User: What surface does this minibinder cover on its target, a DUF6314 domain-containing protein from Rhodobacterales?

Target sequence: MRVLSDFTGRWALSRRIVPVTGAEARFEGVAEWTLGGAYEERGVLSVQGQPPMQAERRYRWDADLSVYFEDGRFFHKVPPLGGETGHWCDPDQYDVVYDFGTWPRWQVSWQVLGPRKNYEMISDYSRE

Starting binder: MRKISIQAYEYKGKYFLVVVDRTGDEEDVNVFEEEKGELESLAQIVVDNWIDPGKKDSEEYQVNEEVGEKPPSKEDLKYIEEYEEENR

Co-folded model of the target and the binder:
Amino acid sequence: MRVLSDFTGRWALSRRIVPVTGAEARFEGVAEWTLGGAYEERGVLSVQGQPPMQAERRYRWDADLSVYFEDGRFFHKVPPLGGETGHWCDPDQYDVVYDFGTWPRWQVSWQVLGPRKNYEMISDYSRE
Amino acid sequence: MRKISIQAYEYKGKYFLVVVDRTGDEEDVNVFEEEKGELESLAQIVVDNWIDPGKKDSEEYQVNEEVGEKPPSKEDLKYIEEYEEENR
Repeated sequence: MRVLSDFTGRWALSRRIVPVTGAEARFEGVAEWTLGGAYEERGVLSVQGQPPMQAERRYRWDADLSVYFEDGRFFHKVPPLGGETGHWCDPDQYDVVYDFGTWPRWQVSWQVLGPRKNYEMISDYSRE
Repeated sequence: MRKISIQAYEYKGKYFLVVVDRTGDEEDVNVFEEEKGELESLAQIVVDNWIDPGKKDSEEYQVNEEVGEKPPSKEDLKYIEEYEEENR
């Protein structure tokens, strides 16, 4: 059963992004949670056949493992034992699976489906 | 505060994604060219992996993931033409 303090610190992050149609993308970088639950990832987004670019994202996690965008809007809740969760971002559905079974290596899988979106993301976290 | 524009365009029968980061003192410009369906997929991946998804409608981000909705702005047209010169 995970608690917020289990995530504190820096993590190596590797992400595969696999659309149904189109080139695969990868993100390679570092994720960090502060003691207060502020989350930041920074790294390089690479699309096959294209120049890489720098990218970053930020969220806030609270003690209940609820995840919020920086503006305070609710994103999703992380199941403390792992498993399925999700987020509706009209018109897109983000279905998420957390797998803590190999802790401290762990994985998050995303299925993103909408009128113009259909892709999978697999994020692998490990201690840096 | 972030200042990011992500815009998908059709121009002269080709398809471009123009990504501009103006957060700092210098612009960071990336232009991508793909076929239509692949470009729209790329745009969505960039948005979901570069900006916070909940912020794509905020003043920090200007996002258009659909080709053909508007012609390139004067500024973005300049970036597309520079890209084409570099890749001829």

Expert: It covers a stretch of strands and their bordering loops. The binder's first helix lies across a largely hydrophobic patch that includes target I17, P19, L45, V47, M53 and Y119, with charged target residues such as E56, E70, R116 and K117 around it. The structures and binding effects described here may be plausible, but all are computed rather than measured.

User: With the starting binder as the baseline, what do D48→L and W50→H do together?

Expert: The design ranks about level, so the baseline stays. Binder L48 gives up hydrogen bonds to target Y94 and Y119 and a salt bridge to K117, while gaining nonpolar contact with I17 and M121. Binder H50 still rests on target M53 and A55 and adds a hydrogen bond to the Q54 backbone. The gains and losses may cancel.

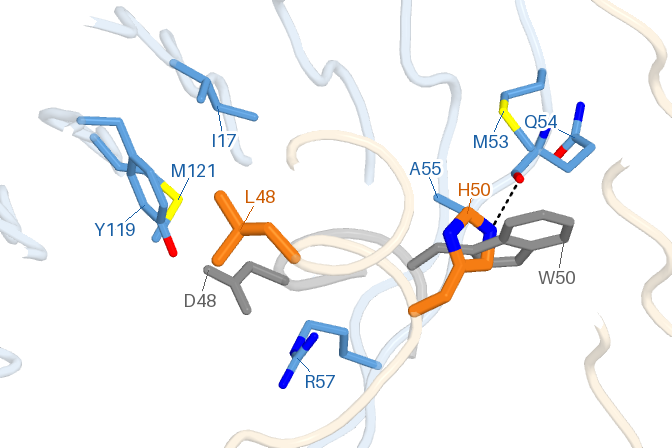
D48→L and W50→H near target I17, M53, A55 and Y119, with old side chains gray, new ones orange and target residues blue. Throughout, dashed lines are the polar contacts of just the one model drawn; the description keeps to bonds found in a majority of the models.

User: What about W50→I alone?

Expert: It comes out ahead in the prediction and becomes the baseline. The tryptophan lies against target M53 and A55, whereas isoleucine meets L45 and A55. A compact, branched hydrophobic side chain at this helix position probably fits the strands better than a broad ring.

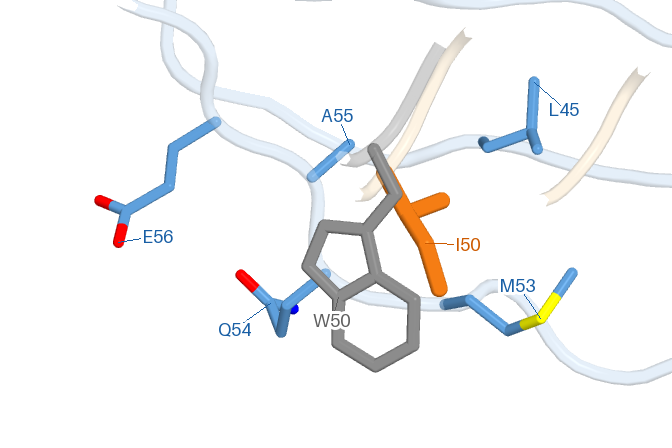
W50→I beside target L45, M53 and A55.

User: And I51→L next door?

Expert: That design ranks worse, so I51 stays. The isoleucine only grazes target E56 and R57, and leucine grazes R57. Such faint contacts do not explain the result.

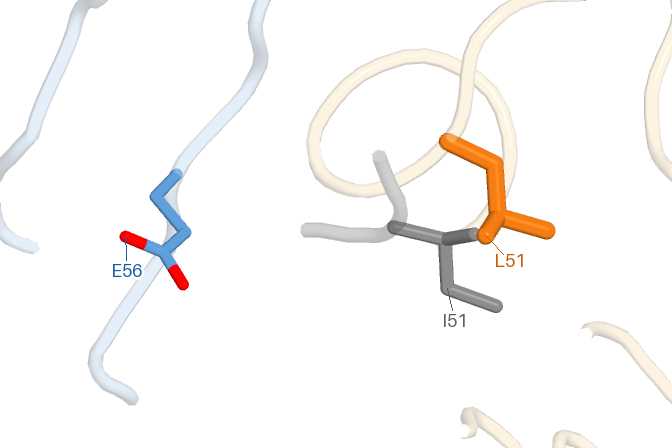
I51→L near target E56.

User: How does N49→I fare?

Expert: It is expected to reduce affinity and is dropped. In the binder's helix, N49 hydrogen-bonds to target R15 and touches L45. Isoleucine contacts target I17 instead, and its side chain cannot form the hydrogen bond, which suggests that a polar partner for R15 is worth more here than added hydrocarbon.

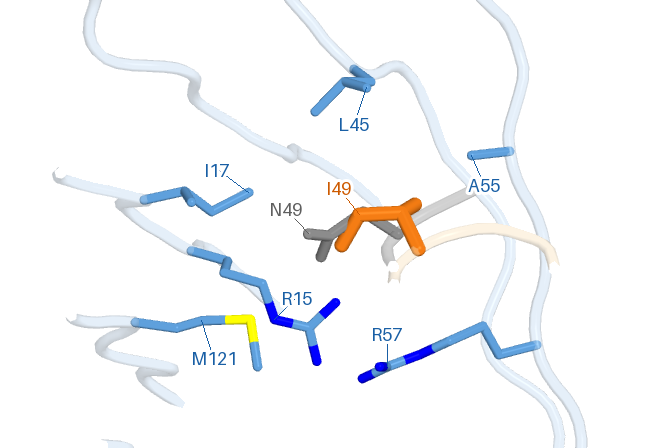
N49→I among target R15, I17 and L45.

User: What happens with L42→K plus I45→A?

Expert: This design comes out far behind in the prediction, and neither swap is kept. Binder L42 sits against target V47, which lysine hardly reaches. Binder I45 covers target I17, P19 and Y119, while alanine retains only Y119. Stripping the helix's hydrophobic face is the likely cause, though the two effects cannot be separated.

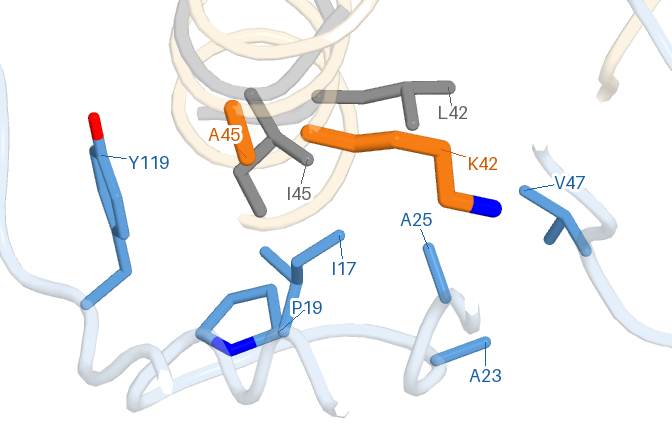
L42→K and I45→A opposite target I17, P19, V47 and Y119.

User: What does Q44→G do in that helix?

Expert: It gives a better predicted binder, which is the new baseline. Glutamine leans on target R116 and K117, while glycine only skims K117 and Y119. Meanwhile, binder E40 gains contact with target R116, and binder D48 with target Y94. Glycine usually costs helix stability, but removing the side chain may let its neighbours settle against the target.

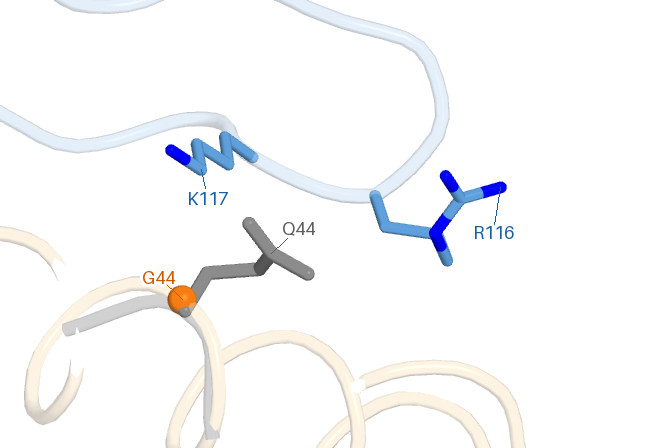
Q44→G beside target R116 and K117.

User: And I45→W?

Expert: It ranks worse, so I45 remains. Tryptophan keeps the contacts with target I17, P19 and Y119 and extends to A25 and V47. However, binder L42 loses target V47, and binder E38 loses target G22. The large ring may gain its reach by displacing other parts of the helix.

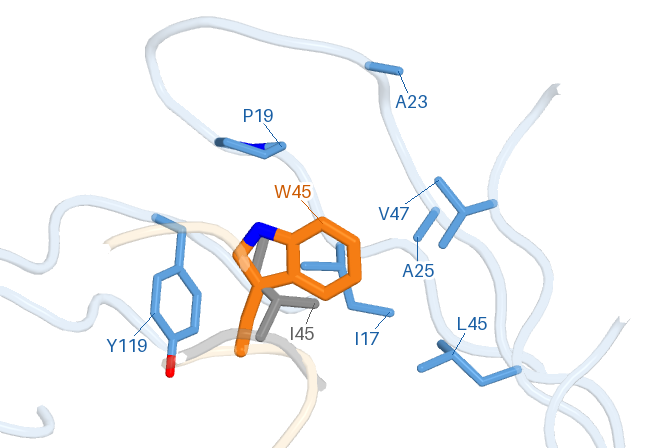
I45→W among target I17, P19, A25, V47 and Y119.

User: How about R2→K, in the loop at the binder's N-terminus?

Expert: The swap is expected to reduce affinity and is set aside. Arginine lies along target E56, forms a salt bridge with it and hydrogen-bonds to the Q54 backbone. Lysine makes no lasting contact. Positive charge alone seems insufficient, perhaps because arginine's broad guanidinium group can engage a side chain and the backbone together.

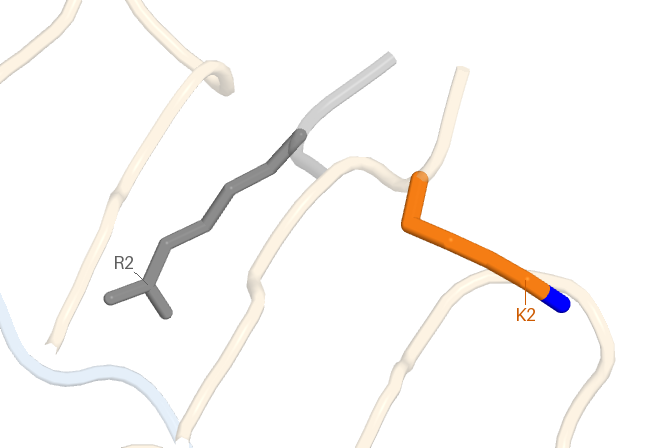
R2→K with the old binder overlaid on the new pose and no target residue near enough to draw.

User: What about N30→F on the binder's third strand?

Expert: Predicted binding is essentially unchanged, and the baseline keeps N30. Asparagine hydrogen-bonds to the backbone of target P51 and touches M53. Phenylalanine lies against target P51, P52 and M53, apparently an even trade of a polar bond for nonpolar contact.

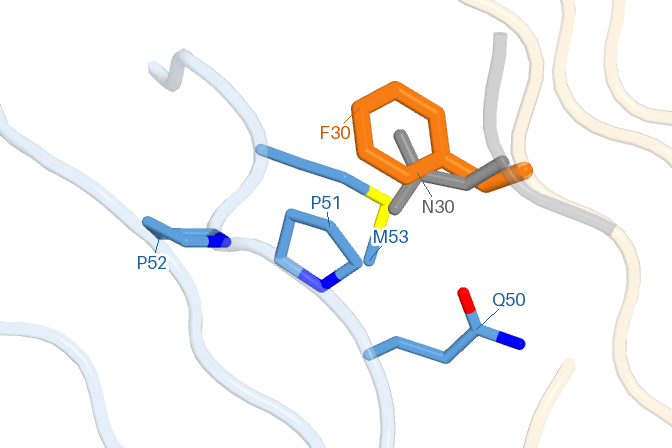
N30→F beside target P51, P52 and M53.

User: Back at position 51, how does I51→E compare?

Expert: It is a poorer predicted binder and is not carried forward. In place of isoleucine's light touch on target E56 and R57, glutamate brings a negative charge near target E70. Repulsion may contribute, but neutral leucine also ranks worse, so isoleucine's shape may matter to the end of the helix.

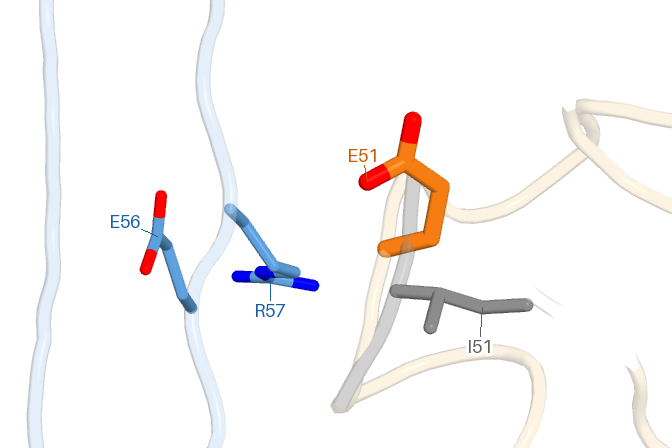
I51→E near target E56 and R57.

User: What if R2→M comes with E65→M?

Expert: The pair comes out behind in the prediction, leaving the baseline as it is. Binder M2 loses arginine's hold on target Q54 and E56. In another binder loop, M65 rests against target K117, which the glutamate only brushes. The loss at position 2 plausibly outweighs that gain, in line with the lysine result.

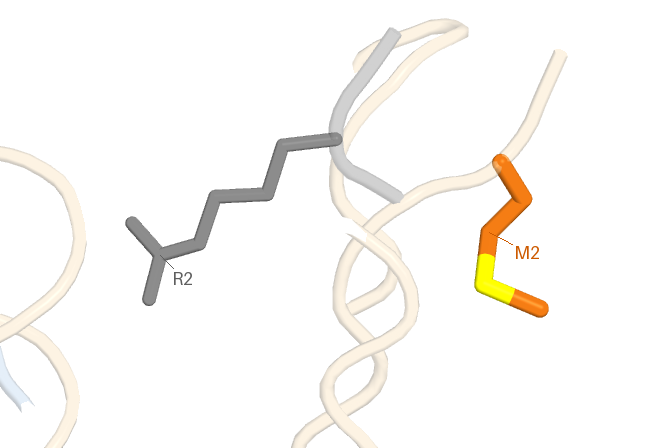
R2→M with the old binder overlaid on the new pose and no target residue within drawing range.

User: And R2→Q with E66→R?

Expert: This design ranks worse too, and both swaps are dropped. Binder Q2 finds no stable partner on the target. Binder R66 still touches target R116, but replaces a salt bridge with neighbouring positive charges. Either change could account for the decline.

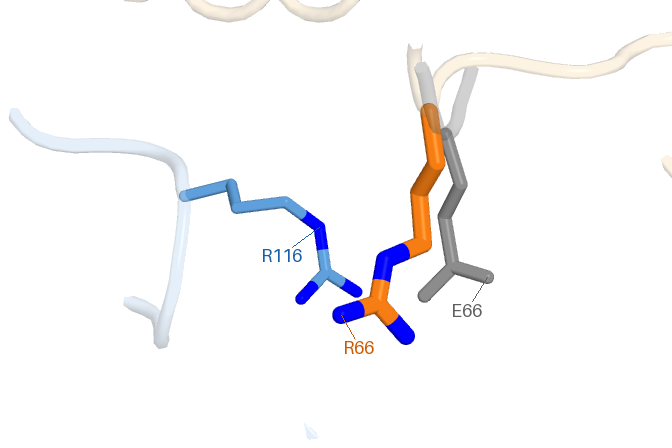
E66→R beside target R116.

User: What comes of E34→L and E38→A?

Expert: They make a much poorer predicted binder, so both glutamates stay. Binder E34, in a loop, has no persistent target contact, and leucine only grazes target Q50. In the helix, E38 rests on target G22, whereas alanine scarcely reaches T21 and G22. Binder R2 and N30 also lose hydrogen bonds to the target backbone, hinting at a wider shift, but the local contacts do not explain so large a drop.

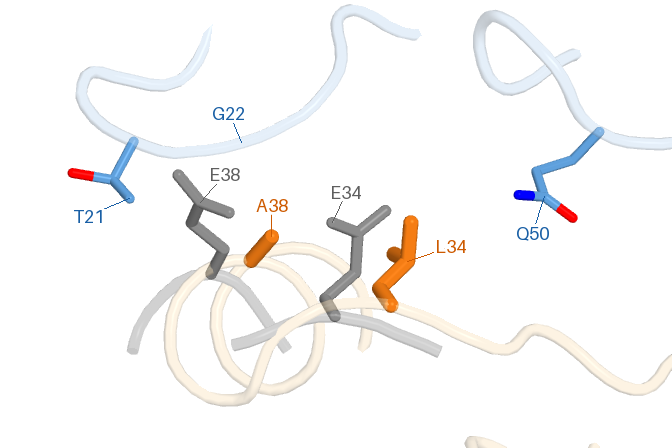
E34→L and E38→A near target T21, G22 and Q50.

User: How does D48→W turn out?

Expert: It ranks about the same, and D48 is retained. Tryptophan keeps the backbone hydrogen bond to target R57 but trades aspartate's polar links to Y94, Y119 and K117 for contact with R15, R57, W110 and M121. As the earlier leucine design also suggests, this site seems to accept either polar bonding or nonpolar bulk.

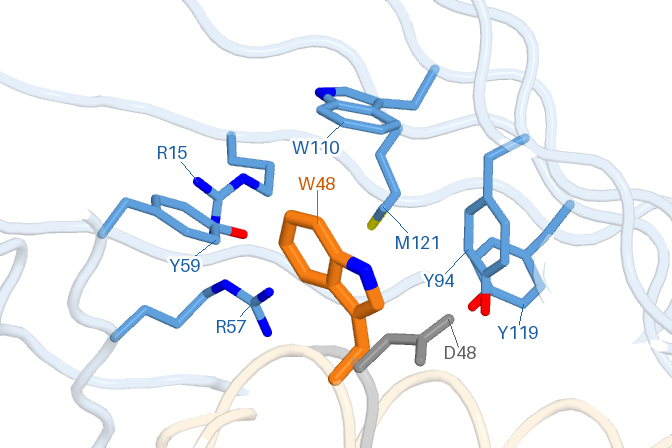
D48→W among target R15, R57, Y94, W110, Y119 and M121.

User: What about I50→K?

Expert: It comes out behind in the prediction, so I50 stays. Lysine keeps contact with target A55 and hydrogen-bonds to the Q54 backbone, but loses L45 and the backbone-to-backbone bond with E56. A charged, flexible chain probably suits this hydrophobic spot less well.

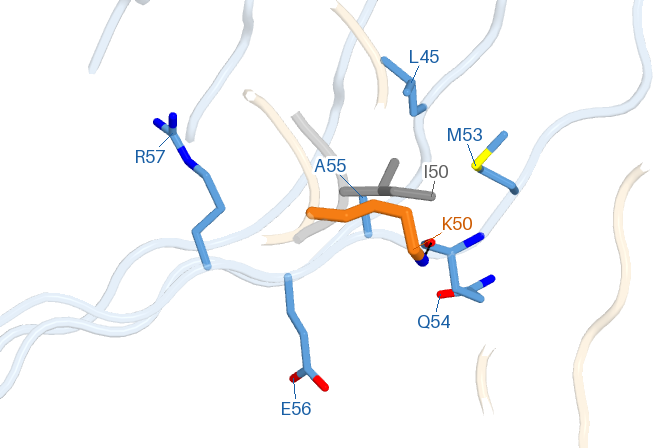
I50→K beside target L45, Q54, A55 and E56.

User: And E38→Q?

Expert: Expected affinity holds steady, and the baseline is unchanged. Glutamine touches target G22, as glutamate does, and also T21. The negative charge at binder position 38 therefore appears dispensable.

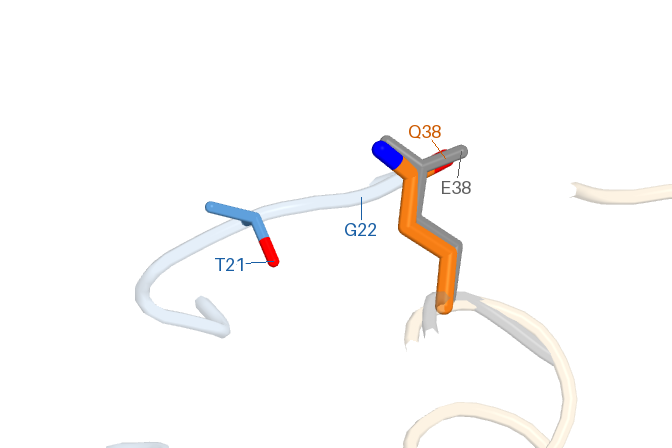
E38→Q next to target T21 and G22.

User: What do V46→S and I50→V do?

Expert: Together they are expected to reduce affinity sharply, and neither is kept. Binder V46 sits against target M53, which serine only skims. Binder V50 keeps the backbone bond to target E56 but contacts M53 instead of L45 and A55. Shrinking both side chains and making one polar probably thins the hydrophobic interface, though neither swap is tested alone.

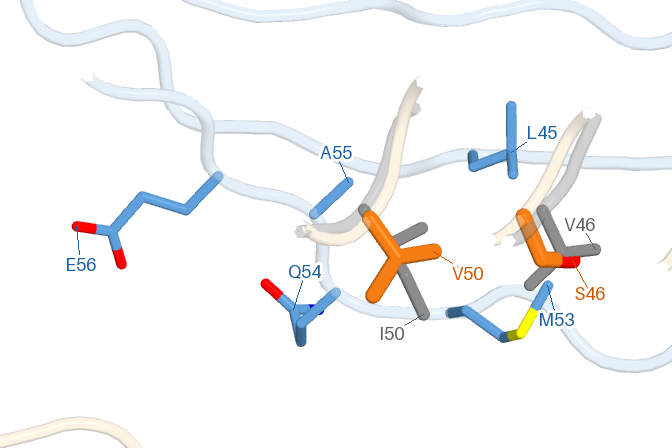
V46→S and I50→V opposite target L45, M53, A55 and E56.

User: How about S41→N with D52→G?

Expert: The pair is expected to enhance affinity and joins the baseline. Serine makes only glancing contact, whereas binder N41 rests on target P19 and hydrogen-bonds to the backbones of T21 and N118. In the loop after the helix, G52 removes a negative charge near target E70. New bonds and relieved repulsion could both help, and their shares are unknown.

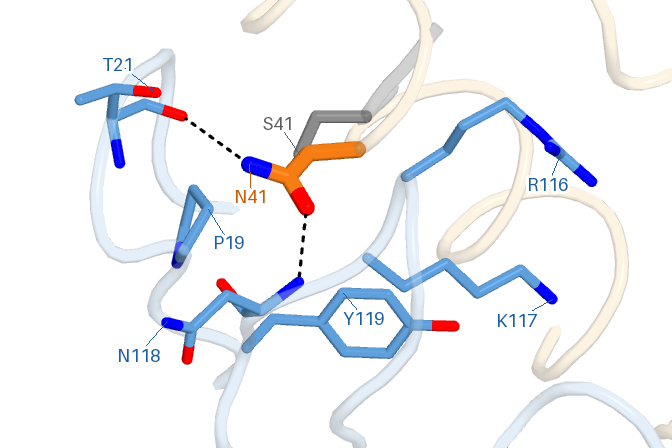
S41→N among target P19, T21 and N118.

User: Which design is best overall?

Expert: The one carrying S41→N, Q44→G, W50→I and D52→G, which ranks far better than the start and has a confidently predicted interface.

Its sequence: MRKISIQAYEYKGKYFLVVVDRTGDEEDVNVFEEEKGELENLAGIVVDNIIGPGKKDSEEYQVNEEVGEKPPSKEDLKYIEEYEEENR

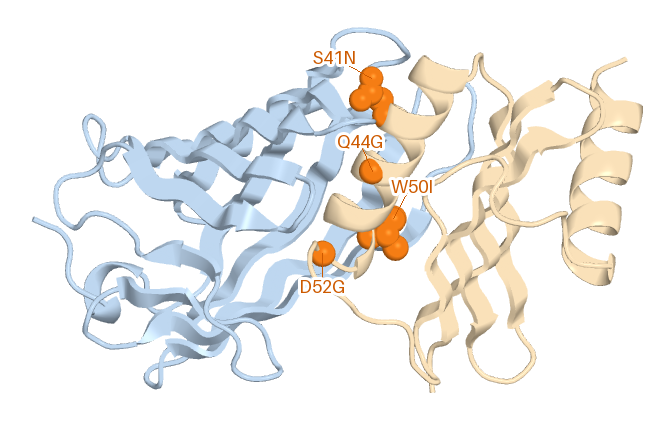
The whole final complex, with the target pale blue, the binder pale orange and side chains that differ from the start as orange spheres.

User: So what does this target want from a binder?

Expert: The predictions favor a helix with medium-sized aliphatic side chains facing the target's strands: binder I45 over target I17, P19 and Y119, and binder I50 over target L45, M53 and A55. Binder L42 and V46 probably support them, although that evidence comes from paired swaps. Around this core, the favored polar partners are binder R2 for target E56 and Q54, and binder N49 for target R15. Glycine is preferred to glutamine at binder position 44, and N41 and G52 are favored as a pair. Binder positions 30 and 48 tolerate aromatic rings, and 38 accepts glutamine.

On the binder, the predictions argue against tryptophan at 45 or 50, lysine at 50, and shrinking the hydrophobic face while making it more polar. They also disfavor replacing R2, N49 or I51, or changing E34 and E38 together to nonpolar residues. More tentatively, they favor keeping negative charge away from target E70 and positive charge away from target R116.